# Design review: a minibinder for CheD

The target is the probable chemoreceptor glutamine deamidase CheD from Rhodobacterales.

Target sequence: MSQPENIIHIIQGQFHVSNRPGDVLATVLGSCVAACLYDPENKVGGMNHFLLPGSDPNAGSNVKYGAHSMEMLINTLIRKGAMRNRIEAQLFGGGNVVKGISRIGESNASFARKFVMDEGLKLTKTDLGGKTGRRVRFNCTTGFAKVQVFNVVEEQPQRPTRPAARPTKPVGEVELF

Starting binder sequence: MSPNLKRFLAKMRENLKGYGLTDEQREDVIRAGPAMFRLFMADAPEGAEFPDSAIYSITRELAVEAESQ

Structure prediction before any mutation:
Amino acid sequence: MSQPENIIHIIQGQFHVSNRPGDVLATVLGSCVAACLYDPENKVGGMNHFLLPGSDPNAGSNVKYGAHSMEMLINTLIRKGAMRNRIEAQLFGGGNVVKGISRIGESNASFARKFVMDEGLKLTKTDLGGKTGRRVRFNCTTGFAKVQVFNVVEEQPQRPTRPAARPTKPVGEVELF
Amino acid sequence: MSPNLKRFLAKMRENLKGYGLTDEQREDVIRAGPAMFRLFMADAPEGAEFPDSAIYSITRELAVEAESQ
Repeated sequence: MSQPENIIHIIQGQFHVSNRPGDVLATVLGSCVAACLYDPENKVGGMNHFLLPGSDPNAGSNVKYGAHSMEMLINTLIRKGAMRNRIEAQLFGGGNVVKGISRIGESNASFARKFVMDEGLKLTKTDLGGKTGRRVRFNCTTGFAKVQVFNVVEEQPQRPTRPAARPTKPVGEVELF
Repeated sequence: MSPNLKRFLAKMRENLKGYGLTDEQREDVIRAGPAMFRLFMADAPEGAEFPDSAIYSITRELAVEAESQ
């Protein structure tokens, strides 16, 4: 029997952690990344939603902002009984949803992957990149994440660009409208 | 267009004035707005008004992407 859902919206700069059955964290992502972290033994989970503040993902300030967001989420999980060596991570977002070419989504996604690897967290699922927006729902006590991927220009393309038969890149330019 | 979406887009335009975007970049951001609105409202209670804090958050995310191009 499923629990009644209590939907808690997470926007940029926020995070939430819960061990209450039925708590579902929901967020909408363009170029931002959401990390969903879960301890399957203690049945506690949480989600953040962050965006690196600058265009240079390797700038010290961007690393500092991203690390702080992730550390706040991890520390709150631990305060609610999670063990660092049991935390599973799922990463979503890092898309490119405004017309044009941007590296911000890629930078956010790369930071998140590296952080999870460097911290020794078990990465169990990703859905990152592309010319798409995403809606993510995360059940805090089961660790289940549901992801819906959308083309924010009112279509869901099969890819951001048409696959090239030969050569492997499109002749001319890459466009998404 | 629904009144809620009209309000969202109007506030997005107002919020975008704080960014160093060209006219073209600003319109590109606005064009992405309706899809982001629908994604967010899919989890909102029926009849809920779109929160201003969420409009600001979405606007900033899209503006930063546009500015980085």

All structures and binding effects described here come from computational prediction, and none is measured.

## 1. Q to F at position 69

The first mutant changes Q to F at position 69, the binder's C-terminus. In the starting design, which is the first parent, Q69 hydrogen-bonds to the backbone of target K99 and rests against G100, I101 and S102 in the same loop.

The edit is expected to reduce affinity sharply, so the parent stays. F69 lies against K99, G100 and I101, without the hydrogen bond or the S102 contact. A bulky, nonpolar ring is probably a poor match for the exposed backbone of this loop.

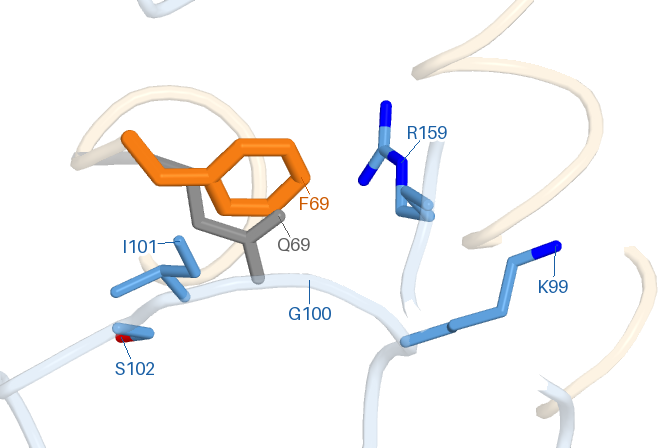
Q to F at binder position 69 near target K99 to S102, with the old binder laid onto the new pose, the old side chain gray, the new one orange and target residues blue. In every panel, a dashed line is a polar contact in that particular model; the text counts only contacts that most of the models share.

## 2. A to I at position 32

This edit, in binder helix 2, is A to I at position 32. The small alanine only grazes target V97 and V152.

The mutant ranks level with the parent and is not kept. I32 packs against V98 and V152, while binder Q69 moves its hydrogen bond from the backbone of K99 to that of I101. Isoleucine suits these valines chemically, and the contacts do not explain why the added packing brings no gain.

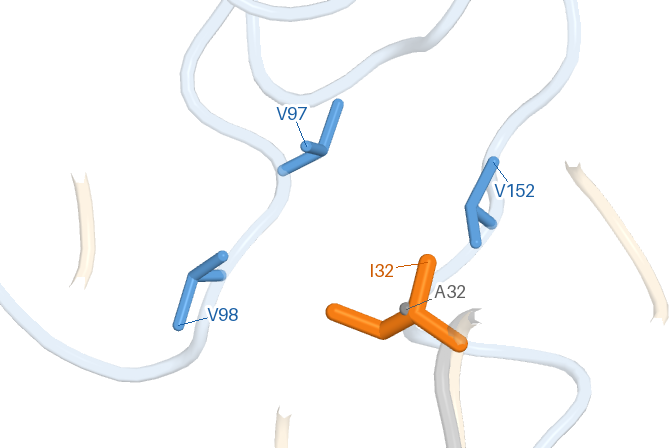
A to I at position 32 beside target V97, V98 and V152, with the old binder laid onto the new pose.

## 3. S to L at position 57

In binder helix 3, the edit is S to L at position 57. The serine sits against target I11 and hydrogen-bonds to the backbone of Q12.

This mutant ranks far lower and is dropped. It cannot be placed reliably on the target, so its contacts are unknown. Leucine has no hydroxyl to offer the backbone, and it may also be too large for a spot so close to the target's main chain.

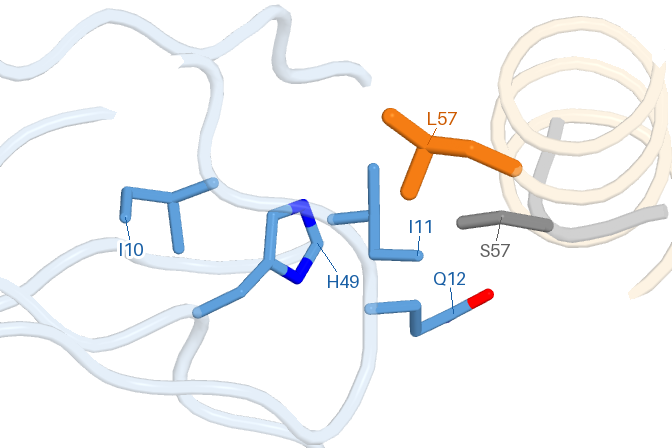
S to L at position 57, shown with target I10, I11, Q12 and H49.

## 4. V to H at position 29

The next mutant changes V to H at position 29 in helix 2, where the valine makes only slight contact with target V98.

A large loss of affinity is expected, and the parent is unchanged. The predicted binding mode is too uncertain to read, and the old contact seems too light to explain the loss. A larger, polar ring may disturb the binder's own packing or its approach to V98.

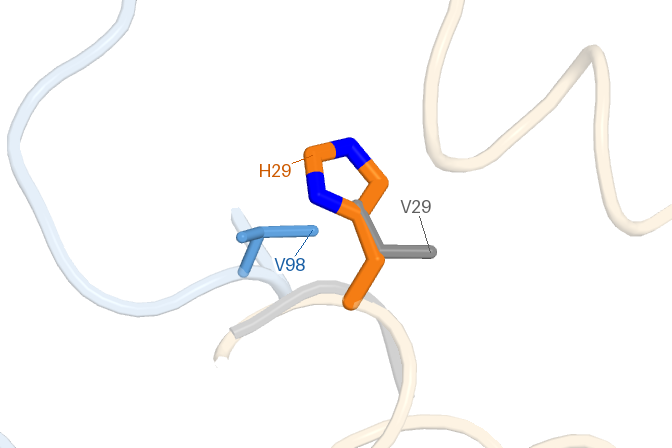
V to H at position 29 near target V98, with the mutant laid onto the parent's pose.

## 5. A to V at position 32

Position 32 changes again, now from A to V. The parent still has alanine here, just within reach of target V97 and V152.

The edit is expected to enhance affinity, and this mutant becomes the parent. V32 packs against V97, V98 and V152 together. Since the longer isoleucine does not pack on V97 and gives no gain, the likely explanation is a close match in size and shape to this hydrophobic patch.

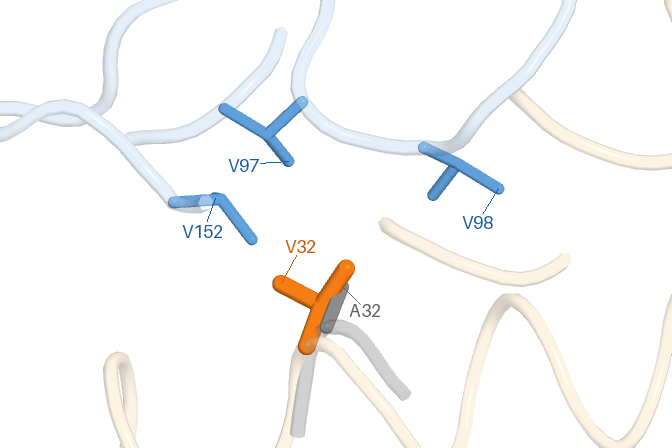
A to V at position 32 among target V97, V98 and V152.

## 6. E to Y at position 61

The edit here is E to Y at position 61 in helix 3. The glutamate hydrogen-bonds to the backbone of target G30, S31 and C32, and packs against G30 and C32.

The mutant ranks lower and is set aside. Y61 keeps the packing but trades those hydrogen bonds for one to the backbone of V28. Binder A35 gains contact with V152, while V64 leaves L51 and Q69 loses its bond to K99. A loop presenting backbone NH groups is a natural site for a carboxylate, which tyrosine probably cannot replace.

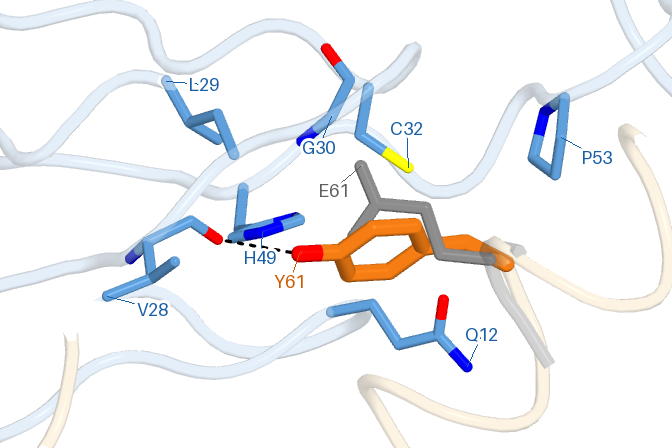
E to Y at position 61, with target V28 to G30, C32 and H49 nearby.

## 7. A to M at position 44

In the binder loop after helix 2, the edit is A to M at position 44. The alanine scarcely reaches target H9.

Ranking higher, this mutant takes over as the parent, carrying V32 and M44. The methionine packs on H9, and binder A35 also settles against V152. A long, flexible side chain can lie along a histidine ring, so the gain plausibly comes from covering surface that alanine leaves open.

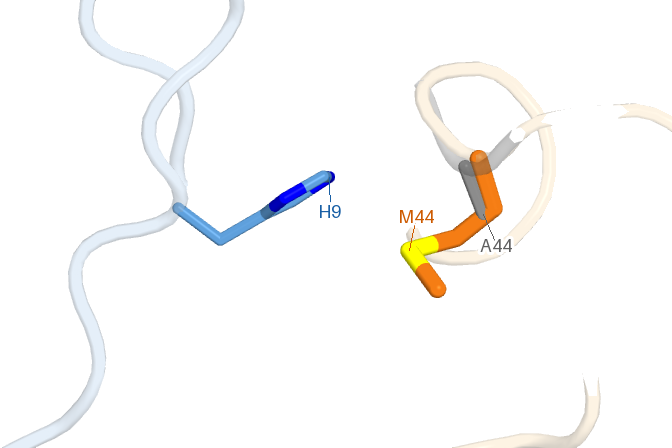
A to M at position 44 next to target H9.

## 8. Positions 53, 54, 61 and 69

This mutant combines S to L at position 53, A to F at position 54, E to Q at position 61 and Q to A at position 69. S53 and A54, in helix 3, only brush target I11. E61 binds the backbone of G30 to C32, and Q69 lies along K99 to S102.

Together, the edits are expected to reduce affinity greatly, and none is kept. L53 packs on I11, and F54 on H9 and I11. Q61 hydrogen-bonds to the backbone of V28 and G30 but not S31 or C32, A69 touches only S102, and binder V29 loses V98. Losing the carboxylate is a plausible cause, as in mutant 6, but no edit is isolated.

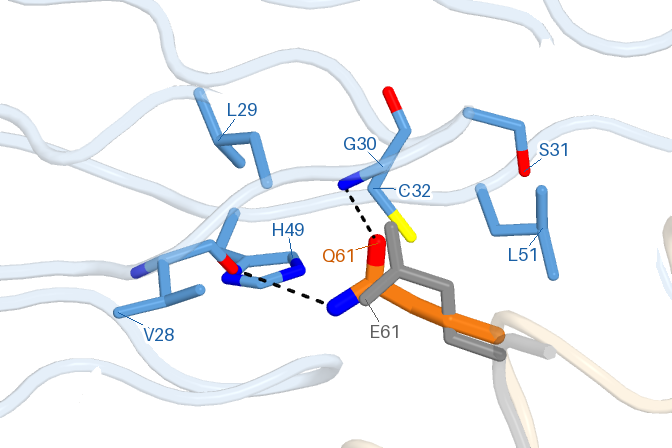
E to Q at position 61, shown with target V28 to C32, H49 and L51.

## 9. A to V at position 66

Near the end of helix 3, the edit is A to V at position 66. The alanine has marginal contact with target V98.

The parent stays, because the mutant ranks lower. V66 packs on V98 and binder E61 gains a hydrogen bond to H49, but binder S68 loses its bond to S102. Valine is less favorable in a helix than alanine and may unsettle the last turn at a cost that outweighs the added packing.

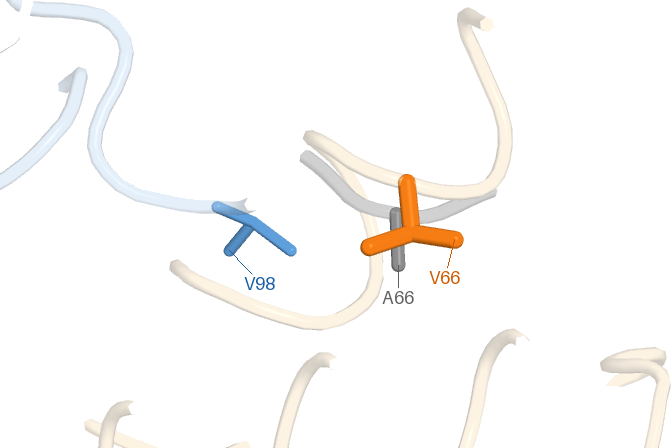
A to V at position 66 beside target V98.

## 10. Positions 39, 40, 60 and 69

The edits are L to R at position 39, F to W at position 40, R to Y at position 60 and Q to G at position 69. In helix 2, L39 packs on target V28, R135 and F150, and F40 on H9 and V28. In helix 3, R60 hydrogen-bonds to Q12, and beyond it Q69 lines K99 to S102.

Predicted affinity is essentially unchanged, and the parent is retained. The binder shifts on the target. R39 keeps the leucine's partners, W40 adds I11 and T27, Y60 packs on Q12 and L51, and G69 only grazes I101 and S102. Binder E61 reaches L51, while A42, M44 and V64 lose R135, H9 and L51, respectively. Gains and losses may cancel, and Q69 appears dispensable in this combination.

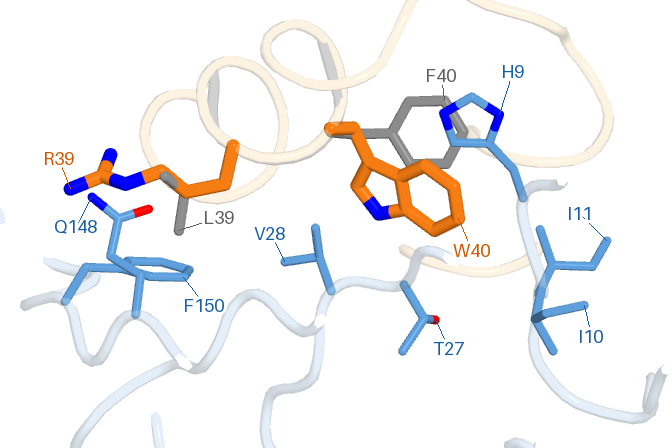
L to R at position 39 and F to W at position 40, with target H9, I11, T27, V28 and F150.

## 11. Positions 43, 62, 66 and 68

This mutant has D to I at position 43, L to Y at position 62, A to K at position 66 and S to P at position 68. D43, in helix 2, forms salt bridges with target R135 and R137, packs on H9 and A26, and has a backbone hydrogen bond with H9. In helix 3, L62 packs on V98 and A66 skims it, while S68 hydrogen-bonds to S102 and touches I104.

The combination ranks far lower and is discarded. No dependable binding mode emerges. Isoleucine cannot pair with the arginines and proline may distort the helix end, but the loss cannot be assigned to any one edit.

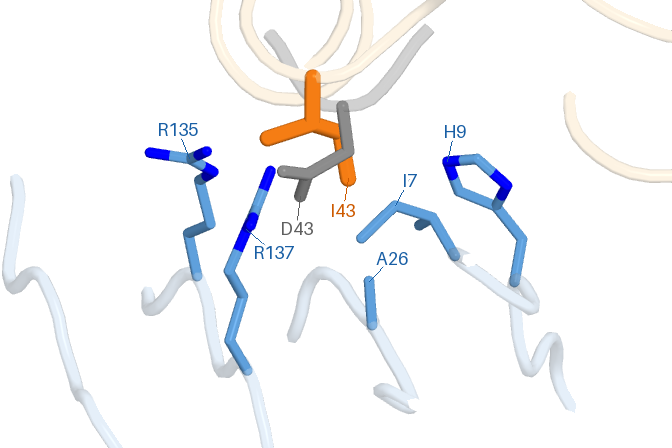
D to I at position 43 near target H9, A26, R135 and R137, with the mutant laid onto the parent's pose.

## 12. Positions 39, 65, 68 and 69

Here the edits are L to A at position 39, E to K at position 65, S to N at position 68 and Q to W at position 69. L39 rests on target V28, R135 and F150. E65, in helix 3, packs along N96 to V98 and hydrogen-bonds to the backbone of V97 and V98. S68 contacts S102 and I104, and Q69 follows K99 to S102.

The set is expected to reduce affinity and is not carried forward. In a shifted pose, A39 keeps its partners, but K65 packs only on I101, N68 makes no lasting contact and W69 just reaches P53. Binder E61 gains contacts at L29 and S31, while D28 loses K99 and V32 loses V97. A looser hold on the N96 to S102 loop is the likely cause, though each edit's share is unknown.

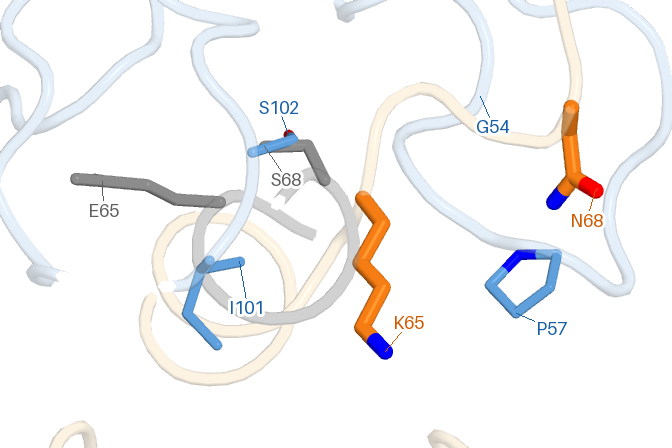
E to K at position 65 and S to N at position 68, near target G54, P57, I101 and S102, with the old binder laid onto the new pose.

## 13. V to I at position 64

The edit is V to I at position 64 in helix 3, where the valine packs against target L51.

Mutant and parent rank about equally, so V64 stays. I64 keeps L51 and also reaches I104. This hydrophobic spot seems to accept an extra carbon without rewarding it.

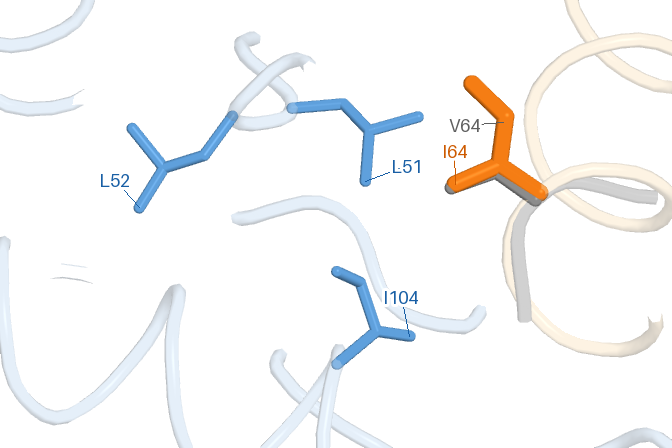
V to I at position 64 beside target L51, L52 and I104.

## 14. D to Y at position 43

This mutant changes only D to Y at position 43. The aspartate pairs with target R135 and R137, packs on H9 and A26, and has a backbone hydrogen bond with H9.

Expected affinity falls steeply, and the edit is rejected. Y43 keeps the H9 bond, packs on H9, A26 to V28 and both arginines, and hydrogen-bonds to the backbone of V136, but the salt bridges are gone. The pose moves: binder R38 pairs with E155, while M36, F40 and Q69 lose V28, H9 and I101, respectively. Broader packing apparently cannot replace a compact negative charge here, which is also consistent with mutant 11.

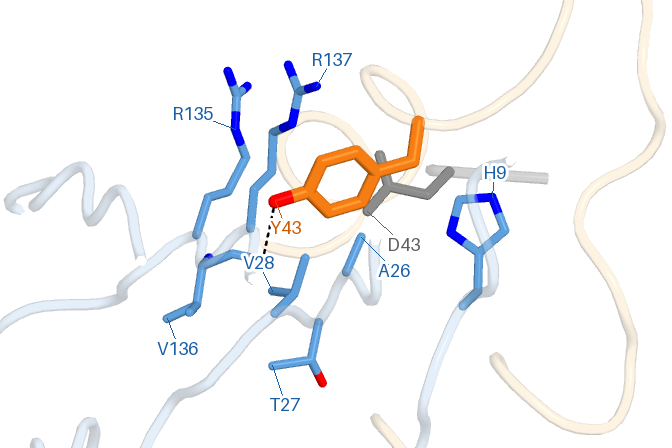
D to Y at position 43 among target H9, A26 to V28 and R135 to R137.

## 15. Positions 24, 39, 42 and 64

The edits are E to Y at position 24, L to M at position 39, A to K at position 42 and V to I at position 64. In helix 2, E24 has no persistent target contact, L39 packs on target V28, R135 and F150, and A42 touches R135. In helix 3, V64 rests on L51.

This mutant is expected to enhance affinity and becomes the parent with all its edits. M39 keeps the leucine's partners and adds Q148. K42 packs on R135 and hydrogen-bonds to Q148, despite bringing like charges close together. Y24 makes no lasting target contact, and I64 packs on L51. Since I64 alone makes little difference, the new contacts with Q148 are a plausible source of the gain, but neither M39 nor K42 is tested separately.

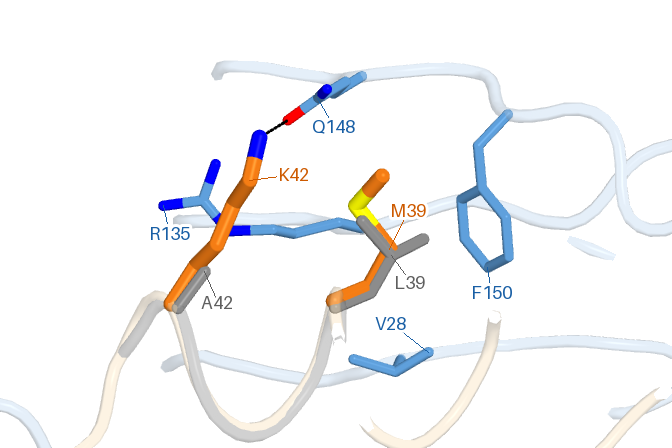
L to M at position 39 and A to K at position 42, with target V28, R135, Q148 and F150.

## What the predictions favor on CheD

The best design overall is mutant 15, which carries Y24, V32, M39, K42, M44 and I64. It ranks far higher than the starting design, and its interface is predicted with confidence.

Final binder sequence: MSPNLKRFLAKMRENLKGYGLTDYQREDVIRVGPAMFRMFMKDMPEGAEFPDSAIYSITRELAIEAESQ

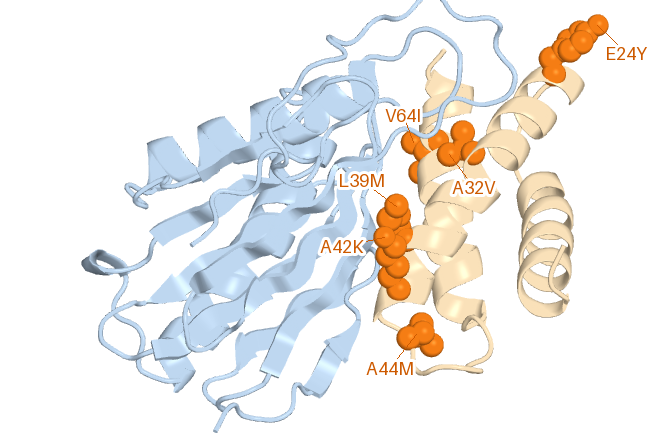
The whole final complex, with the target pale blue, the binder pale orange and side chains that differ from the start as orange spheres.

The predictions favor keeping the binder's polar anchors: D43 against target R135 and R137, E61 against the backbone of G30 to C32, and a small hydrogen-bonding S57 at the backbone of Q12. They also support a close hold on the target's N96 to S102 loop through E65, S68 and Q69, although E65 and S68 are changed only in combinations and one mutant tolerates glycine at position 69.

Around these anchors, the predictions favor hydrophobic side chains of fitting size: valine at position 32 for target V97, V98 and V152, methionine at position 44 for H9, and valine or isoleucine at position 64 for L51. Binder M36, M39 and F40 cover target V28, and M39 and K42 reach Q148, with support only as part of a combination.

The predictions argue against tyrosine in place of the acids at positions 43 and 61, leucine at 57, histidine at 29, valine at 66 and phenylalanine at 69. On this target, extra packing does not appear to pay when it costs a well-placed salt bridge or hydrogen bond.